Nanobody mutations against a HicA family toxin

The target is a type II toxin-antitoxin system HicA family toxin from Chloroflexota.

Target sequence: MSRLPLCSSAEIVRALQRAGFRKAHSSGSHQTMEKQIGGRTITTVVPLGKREVPRGTLRGILRLAEMSQVEFRKHLRS

Starting nanobody, numbered sequentially along the chain: QVQLQESGGGLVQAGSSLRLACAATGSISSMNLMGWYRQAPGKQRGMVAIILNPGFATYADSVKGRFTISRDNAKNTVYLQMNSLKPEDTATYYCHAERYIDLDSDSDVEYYWGQGTQVTVSS

Here is the predicted structure of the unmutated complex.
Amino acid sequence: MSRLPLCSSAEIVRALQRAGFRKAHSSGSHQTMEKQIGGRTITTVVPLGKREVPRGTLRGILRLAEMSQVEFRKHLRS
Amino acid sequence: QVQLQESGGGLVQAGSSLRLACAATGSISSMNLMGWYRQAPGKQRGMVAIILNPGFATYADSVKGRFTISRDNAKNTVYLQMNSLKPEDTATYYCHAERYIDLDSDSDVEYYWGQGTQVTVSS
């Protein structure tokens, strides 16, 4: 079983974009990310400006994105 | 063991405001995710608002701009401020929390739910 990696804010946003999310509104500290699936919107939020996002926070980001860790790791390597 | 208790529900007219509170019996600072869900009769339980540790929030489209989630770690309480209430907001509102036990597992999660508080919005 692979470990959940340590990622920067930018790496997380990029992986979410590869998974079909697009940037929605942002504050100075957060980026909302949205994806449409079958007429509903999936929304998650990513803290900005972090060289290393805590893994517990990343788990929450992926939970809201409805994305498995396996799927996330695929998009980190693309 | 953490227990969640909602309060602040009631019967109000459309256009009114309500503030829901969710008090926890333990520290909420260890919760990775807290939020509010709602369920109307005959509907599936749906997300209303979620706040991640350390404080990033997201909302269902139907409540954006009207509802605000916040957490007060000192009081071990999560709030949902509900403004400009509509009859469509009528539901039982449930407090929810998640603690991630093994961060390398998608399924090793402690889930907590409150008993719910009724919000009824009349036209």

All structures and binding effects here come from computation, not from measurement.

Q: In the binder's CDR3, D104 rests against target R3 and hydrogen bonds to the backbone of target L4. What is the predicted verdict on D104N: tighter, looser or the same binding?

A: About the same. Asparagine is similar in shape and keeps both interactions, so the negative charge seems dispensable. The starting sequence remains the working design.

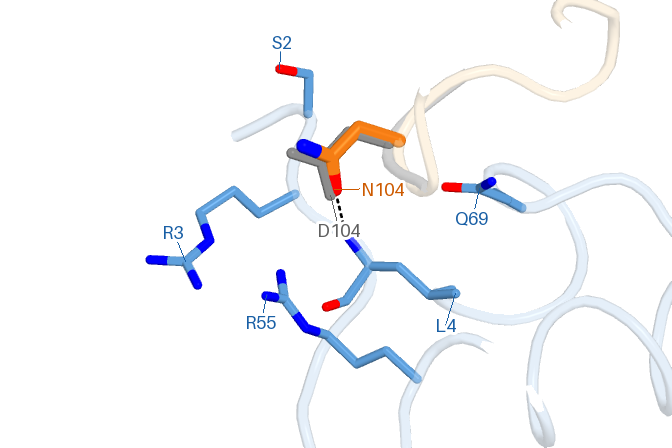
D104N beside target S2, R3, L4, R55 and Q69, with the old side chain gray, the new one orange and target residues blue. Here and below, any dashes link polar atoms that lie close in one sampled model; the description keeps to bonds found in a majority of the models.

Q: D104L replaces the same aspartate next to target R3 and L4. Would dropping it mean missing a better predicted binder?

A: No, drop it; predicted binding declines. Leucine still meets R3 but loses the hydrogen bond to L4. Binder L103 also loses touch with target R55 and G56, and binder L52 with target I61. A bulky hydrophobic group may unsettle the loop here.

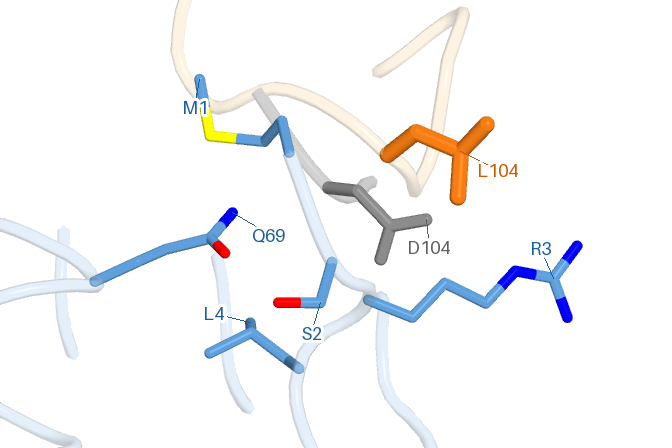
D104L with target M1, S2, R3, L4 and Q69.

Q: Binder D106, also in CDR3, lies against target S68 and Q69 and hydrogen bonds to Q69, including its backbone. Is a gain, a loss or no change expected from D106L?

A: A large loss. Leucine only grazes target R59 and Q69, and the backbone hydrogen bond from binder L103 to Q69 goes too. The aspartate probably anchors this stretch of loop through polar bonds that a hydrocarbon side chain cannot make. It stays.

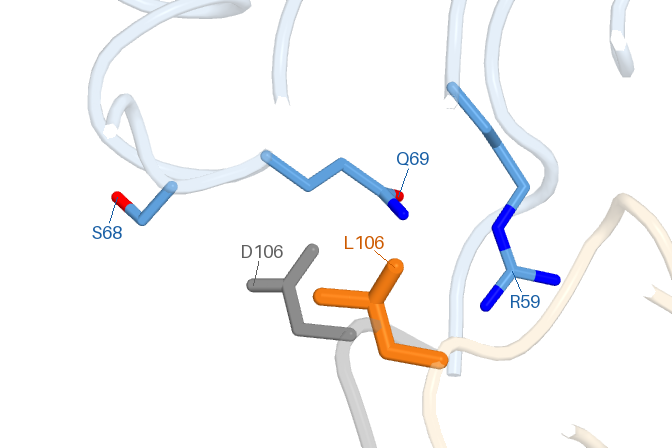
D106L with target R59, S68 and Q69.

Q: Y100 in the binder's CDR3 sits against R59 and G60 of a target helix. For predicted binding, is Y100F an upgrade or a downgrade?

A: An upgrade, and it joins the working design. Phenylalanine keeps those contacts and reaches target R63 as well. Without the hydroxyl, the ring may settle better against the glycine and the aliphatic stems of the arginines. The gain comes even though binder L52 loses contact with target I61 and binder N53 loses its backbone hydrogen bond to target T57.

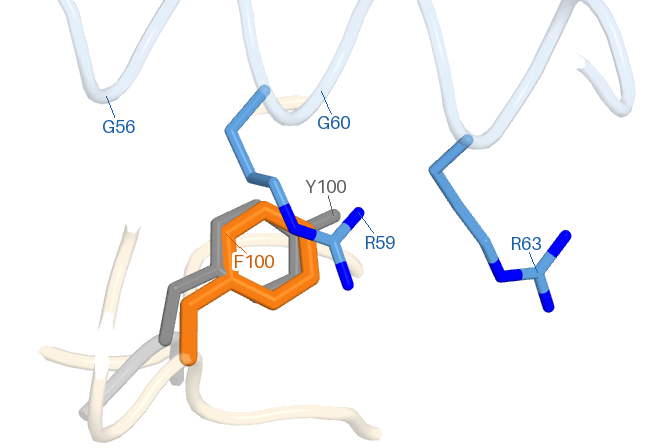
Y100F with target G56, R59, G60 and R63.

Q: In this working design, binder D104 still contacts target R3 and the L4 backbone, and also forms salt bridges with target R3 and R55. Is D104S predicted to bind more tightly, more loosely or the same?

A: More loosely, so it is set aside. Serine gives up the salt bridges and the hydrogen bond and only brushes target S2, R3 and Q69. Those losses may contribute, though one substitution cannot show that they are the cause.

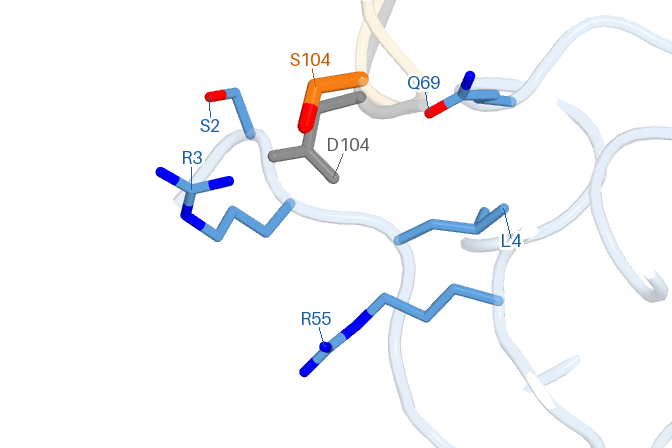
D104S with target S2, R3, L4, R55 and Q69.

Q: F56 in the binder's CDR2 covers target H30, V45 and P47. If I leave F56L off the panel, do I miss a better predicted binder?

A: Yes, keep it; predicted binding improves, and the working design now carries Y100F/F56L. Leucine covers the same residues, and binder L52 regains target I61, although binder D61 loses a hydrogen bond to target T41. The smaller side chain may let CDR2 seat more snugly on this largely hydrophobic patch.

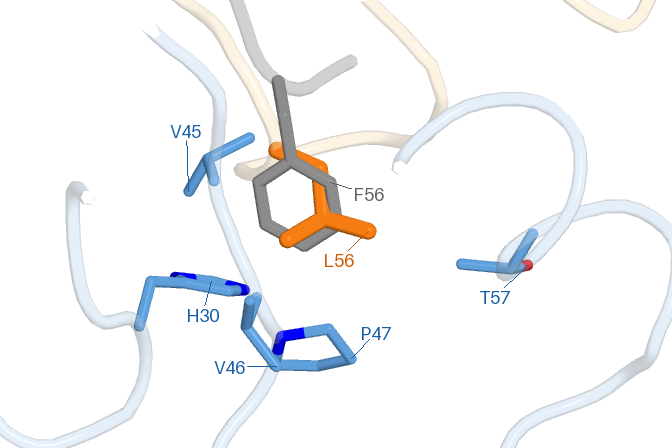
F56L with target H30, V45, V46, P47 and T57.

Q: D104N comes up again on this background, where the binder's aspartate bridges to target R3 and R55 and bonds to the L4 backbone. Is the prediction a gain, a loss or no change?

A: No real change, and D104 stays. Asparagine retains the R3 contact and the L4 hydrogen bond, while binder P54 picks up target T57. The salt bridges vanish at no evident net cost, perhaps because exposed ion pairs compete with water.

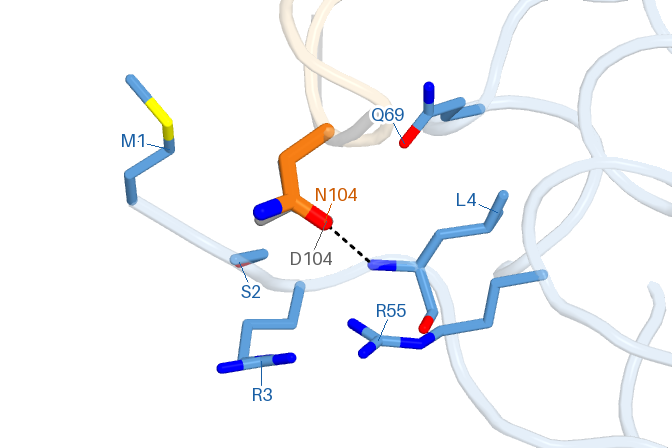
D104N with target M1, S2, R3, L4, R55 and Q69.

Q: L33 in the binder's CDR1 leans on target R63. Does the modelling make L33I an upgrade or a downgrade?

A: Neither; it is a sideways move and is not carried forward. Isoleucine leans on R63 too, which suggests that either branching pattern can meet the arginine's stem.

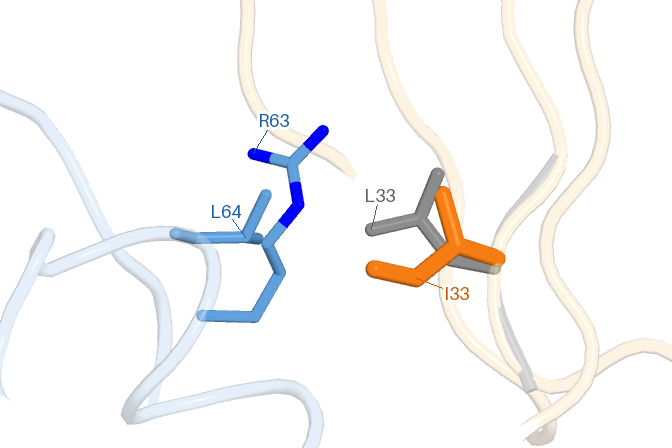
L33I with target R63 and L64.

Q: S107 in the binder's CDR3 makes only glancing contact with target R59. What is the computed verdict on S107Y: tighter, looser or the same?

A: About the same, so serine stays. Tyrosine engages R59 just as faintly, and its ring probably finds no target surface to cover.

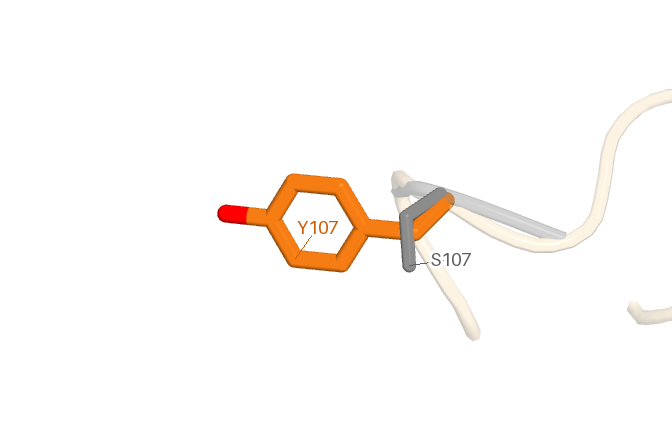
S107Y, with no target residue near enough to be drawn.

Q: Binder L103 in CDR3 nestles against target R55, G56 and R59, and its backbone hydrogen bonds to target Q69. Would skipping L103D cost me a better predicted binder?

A: No, skip it; predicted binding weakens. Aspartate keeps the backbone bond but loses the packing. Binder D102 gains a backbone hydrogen bond to R59, while binder D106 loses one and binder D104 loses its salt bridge to R55. Despite the nearby positive charges, this spot seems to favor nonpolar bulk.

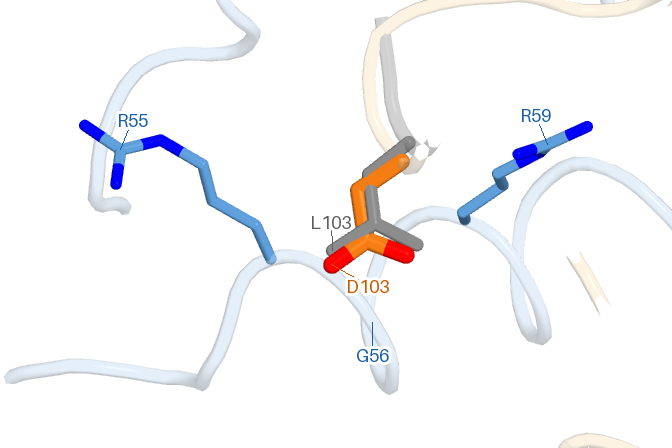
L103D with target R55, G56 and R59.

Q: The ring of binder F100 lies across target R59, G60 and R63. Is F100D modelled as a gain, a loss or no change?

A: A large loss, and F100 stays. Aspartate touches R59 and forms a salt bridge with it, but leaves G60 and R63. Binder Y37 loses its hydrogen bond to R63. Binder D106 trades its backbone bond to R59 for a salt bridge, and binder N32 bonds to the backbone of target G56. These new polar links apparently cannot replace the ring's coverage of the helix.

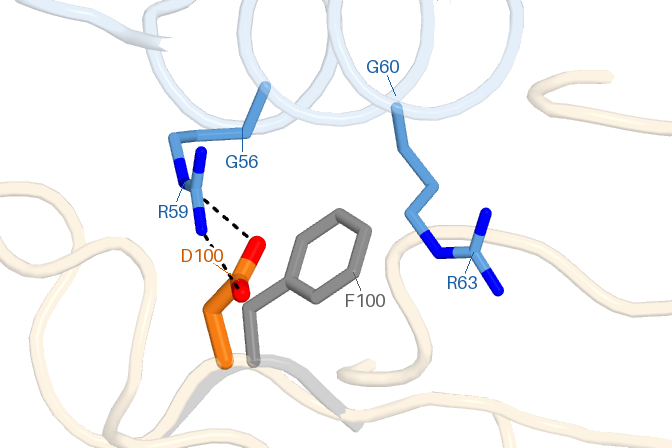
F100D with target G56, R59, G60 and R63.

Q: D104A replaces the binder aspartate that pairs with target R3 and R55 and bonds to the L4 backbone. For expected binding, is it an upgrade or a downgrade?

A: Neither, and the working design is unchanged. Alanine merely skims target S2, R3 and Q69, while binder P54 gains contact with target T57. Serine gave up the same interactions and fared worse, albeit before F56L. The contacts at 104 do not explain the difference, and neither the salt bridges nor the L4 bond can be called essential.

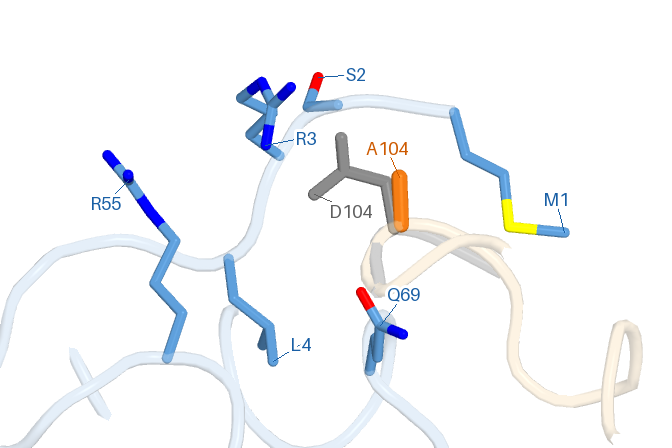
D104A with target M1, S2, R3, L4, R55 and Q69.

Q: F100E puts a longer acid in place of the binder ring spanning target R59, G60 and R63. Is predicted binding tighter, looser or the same?

A: Much looser, so the ring is kept. Glutamate contacts R59 and forms a salt bridge with it, as binder D106 now does, but G60 and R63 are left behind. Binder Y37 again loses its bond to R63, and binder L103 comes away from target G56 and R59. The result with both acids suggests that packing matters more here than matching the charge.

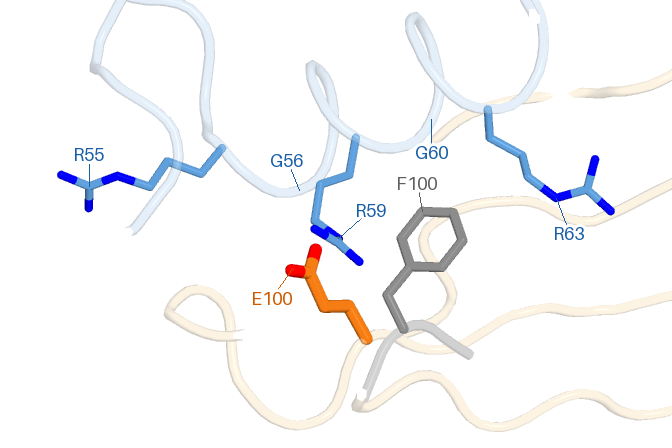
F100E with target R55, G56, R59, G60 and R63.

Q: I101 in the binder's CDR3 has no lasting contact with the target. Would dropping I101L mean missing a better predicted binder?

A: No, it is predicted to bind about the same, and I101 stays. Leucine finds no steady partner either, so this conservative mutation probably changes little that the target meets.

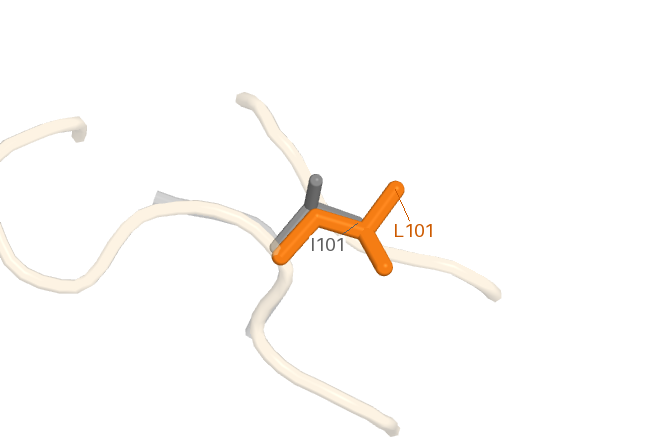
I101L, with no target residue close enough to appear.

Q: Binder L56 sits on target H30, V45 and P47. Is a gain, a loss or no change predicted for L56M?

A: Essentially no change, so leucine is retained. Methionine holds those contacts and adds target V46, while binder D104 loses its salt bridge to target R3. A flexible hydrophobic chain seems to suit the patch about equally well.

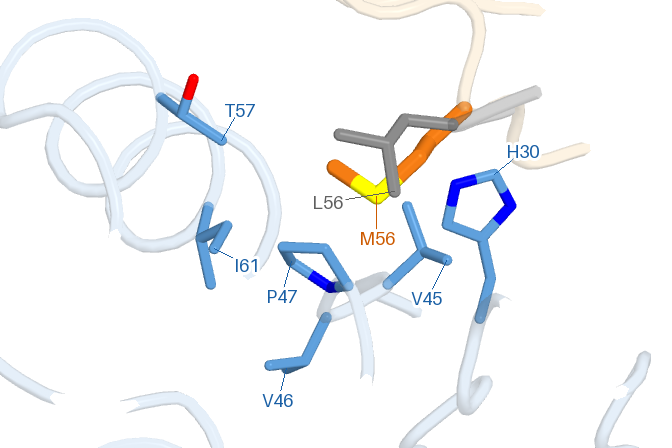
L56M with target H30, V45, V46, P47, T57 and I61.

Q: In the working design, T58 in the binder's CDR2 only lightly touches target T43, V45 and L64. Is T58V a computed upgrade or downgrade?

A: An upgrade, and the working design becomes Y100F/F56L/T58V. Valine settles against target T43, T44 and V45 on a strand and L64 on a helix. Swapping a hydroxyl for a methyl keeps the shape and probably suits this mostly nonpolar groove better.

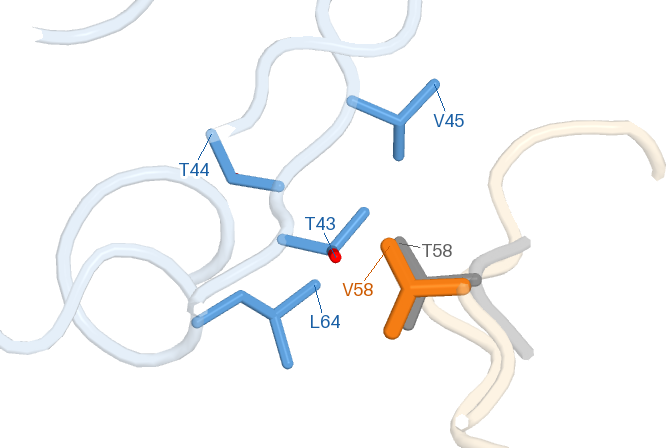
T58V with target T43, T44, V45 and L64.

Q: S107K changes the binder serine that just brushes target R59. What is the predicted verdict: tighter, looser or the same?

A: About the same, and it is not adopted. Lysine also makes only slight contact with R59. As with tyrosine, the side chain is probably too peripheral for its size or charge to matter.

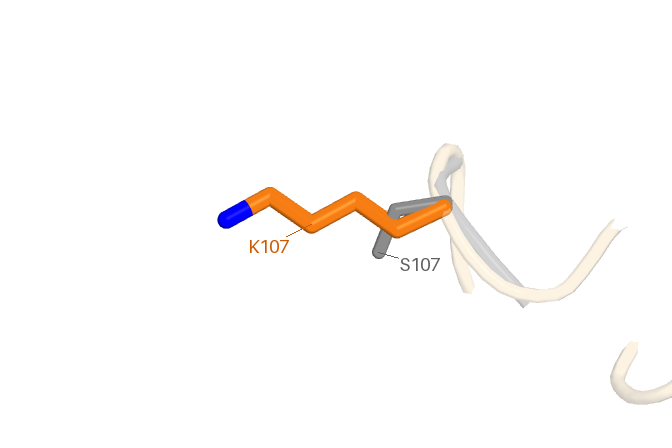
S107K, with no target residue within drawing range.

Q: L56I rearranges the binder side chain that covers target H30, V45 and P47. If I drop it, do I miss a better predicted binder?

A: No, drop it; predicted binding falls. Isoleucine keeps V45 and P47 but loses H30, which phenylalanine, leucine and methionine all reach. Branching next to the backbone likely gives it the wrong shape to span the patch.

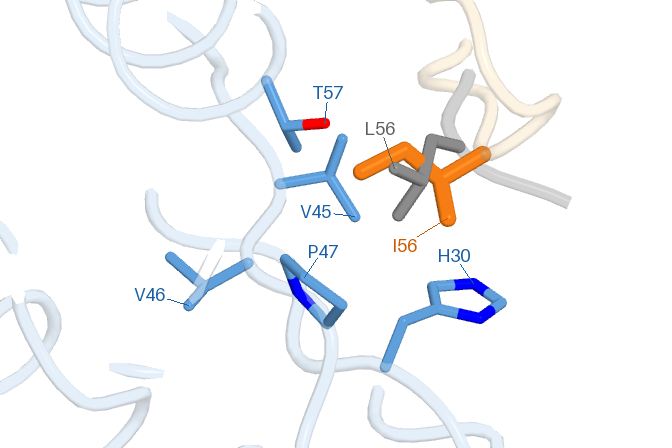
L56I with target H30, V45, V46, P47 and T57.

The best design overall carries F56L/T58V/Y100F. It is predicted to bind far better than the starting nanobody, and its interface is modelled with confidence.

Final sequence: QVQLQESGGGLVQAGSSLRLACAATGSISSMNLMGWYRQAPGKQRGMVAIILNPGLAVYADSVKGRFTISRDNAKNTVYLQMNSLKPEDTATYYCHAERFIDLDSDSDVEYYWGQGTQVTVSS

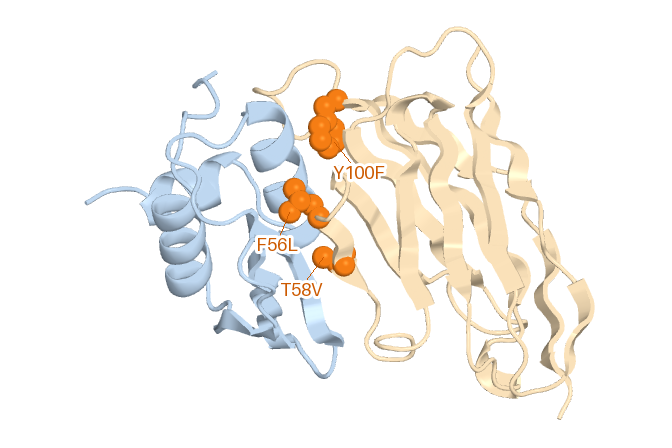
The whole final complex, with the target pale blue, the binder pale orange and side chains that differ from the start as orange spheres.

Q: What does this target want from a binder?

A: The predictions favor well-fitted hydrophobic side chains, even beside its arginines. In CDR3, they favor phenylalanine at 100 over target R59, G60 and R63, leucine at 103 against target R55, G56 and R59, and aspartate at 106 bonding to target Q69. In CDR2, they favor leucine or methionine at 56 across target H30, V45 and P47, and valine at 58 between the target's strand and L64.

Other supporting contacts in the final model were never varied. Binder I50 and L52 meet target L64, binder Y37 and E98 hold target R63, and binder K64 pairs with target E34. Binder positions 33, 101 and 107 tolerate the mutations tried, and 104 accepts asparagine or alanine.

The predictions argue against acids at binder 100 and leucine at 106 above all, and also against aspartate at 103, isoleucine at 56, and leucine or serine at 104.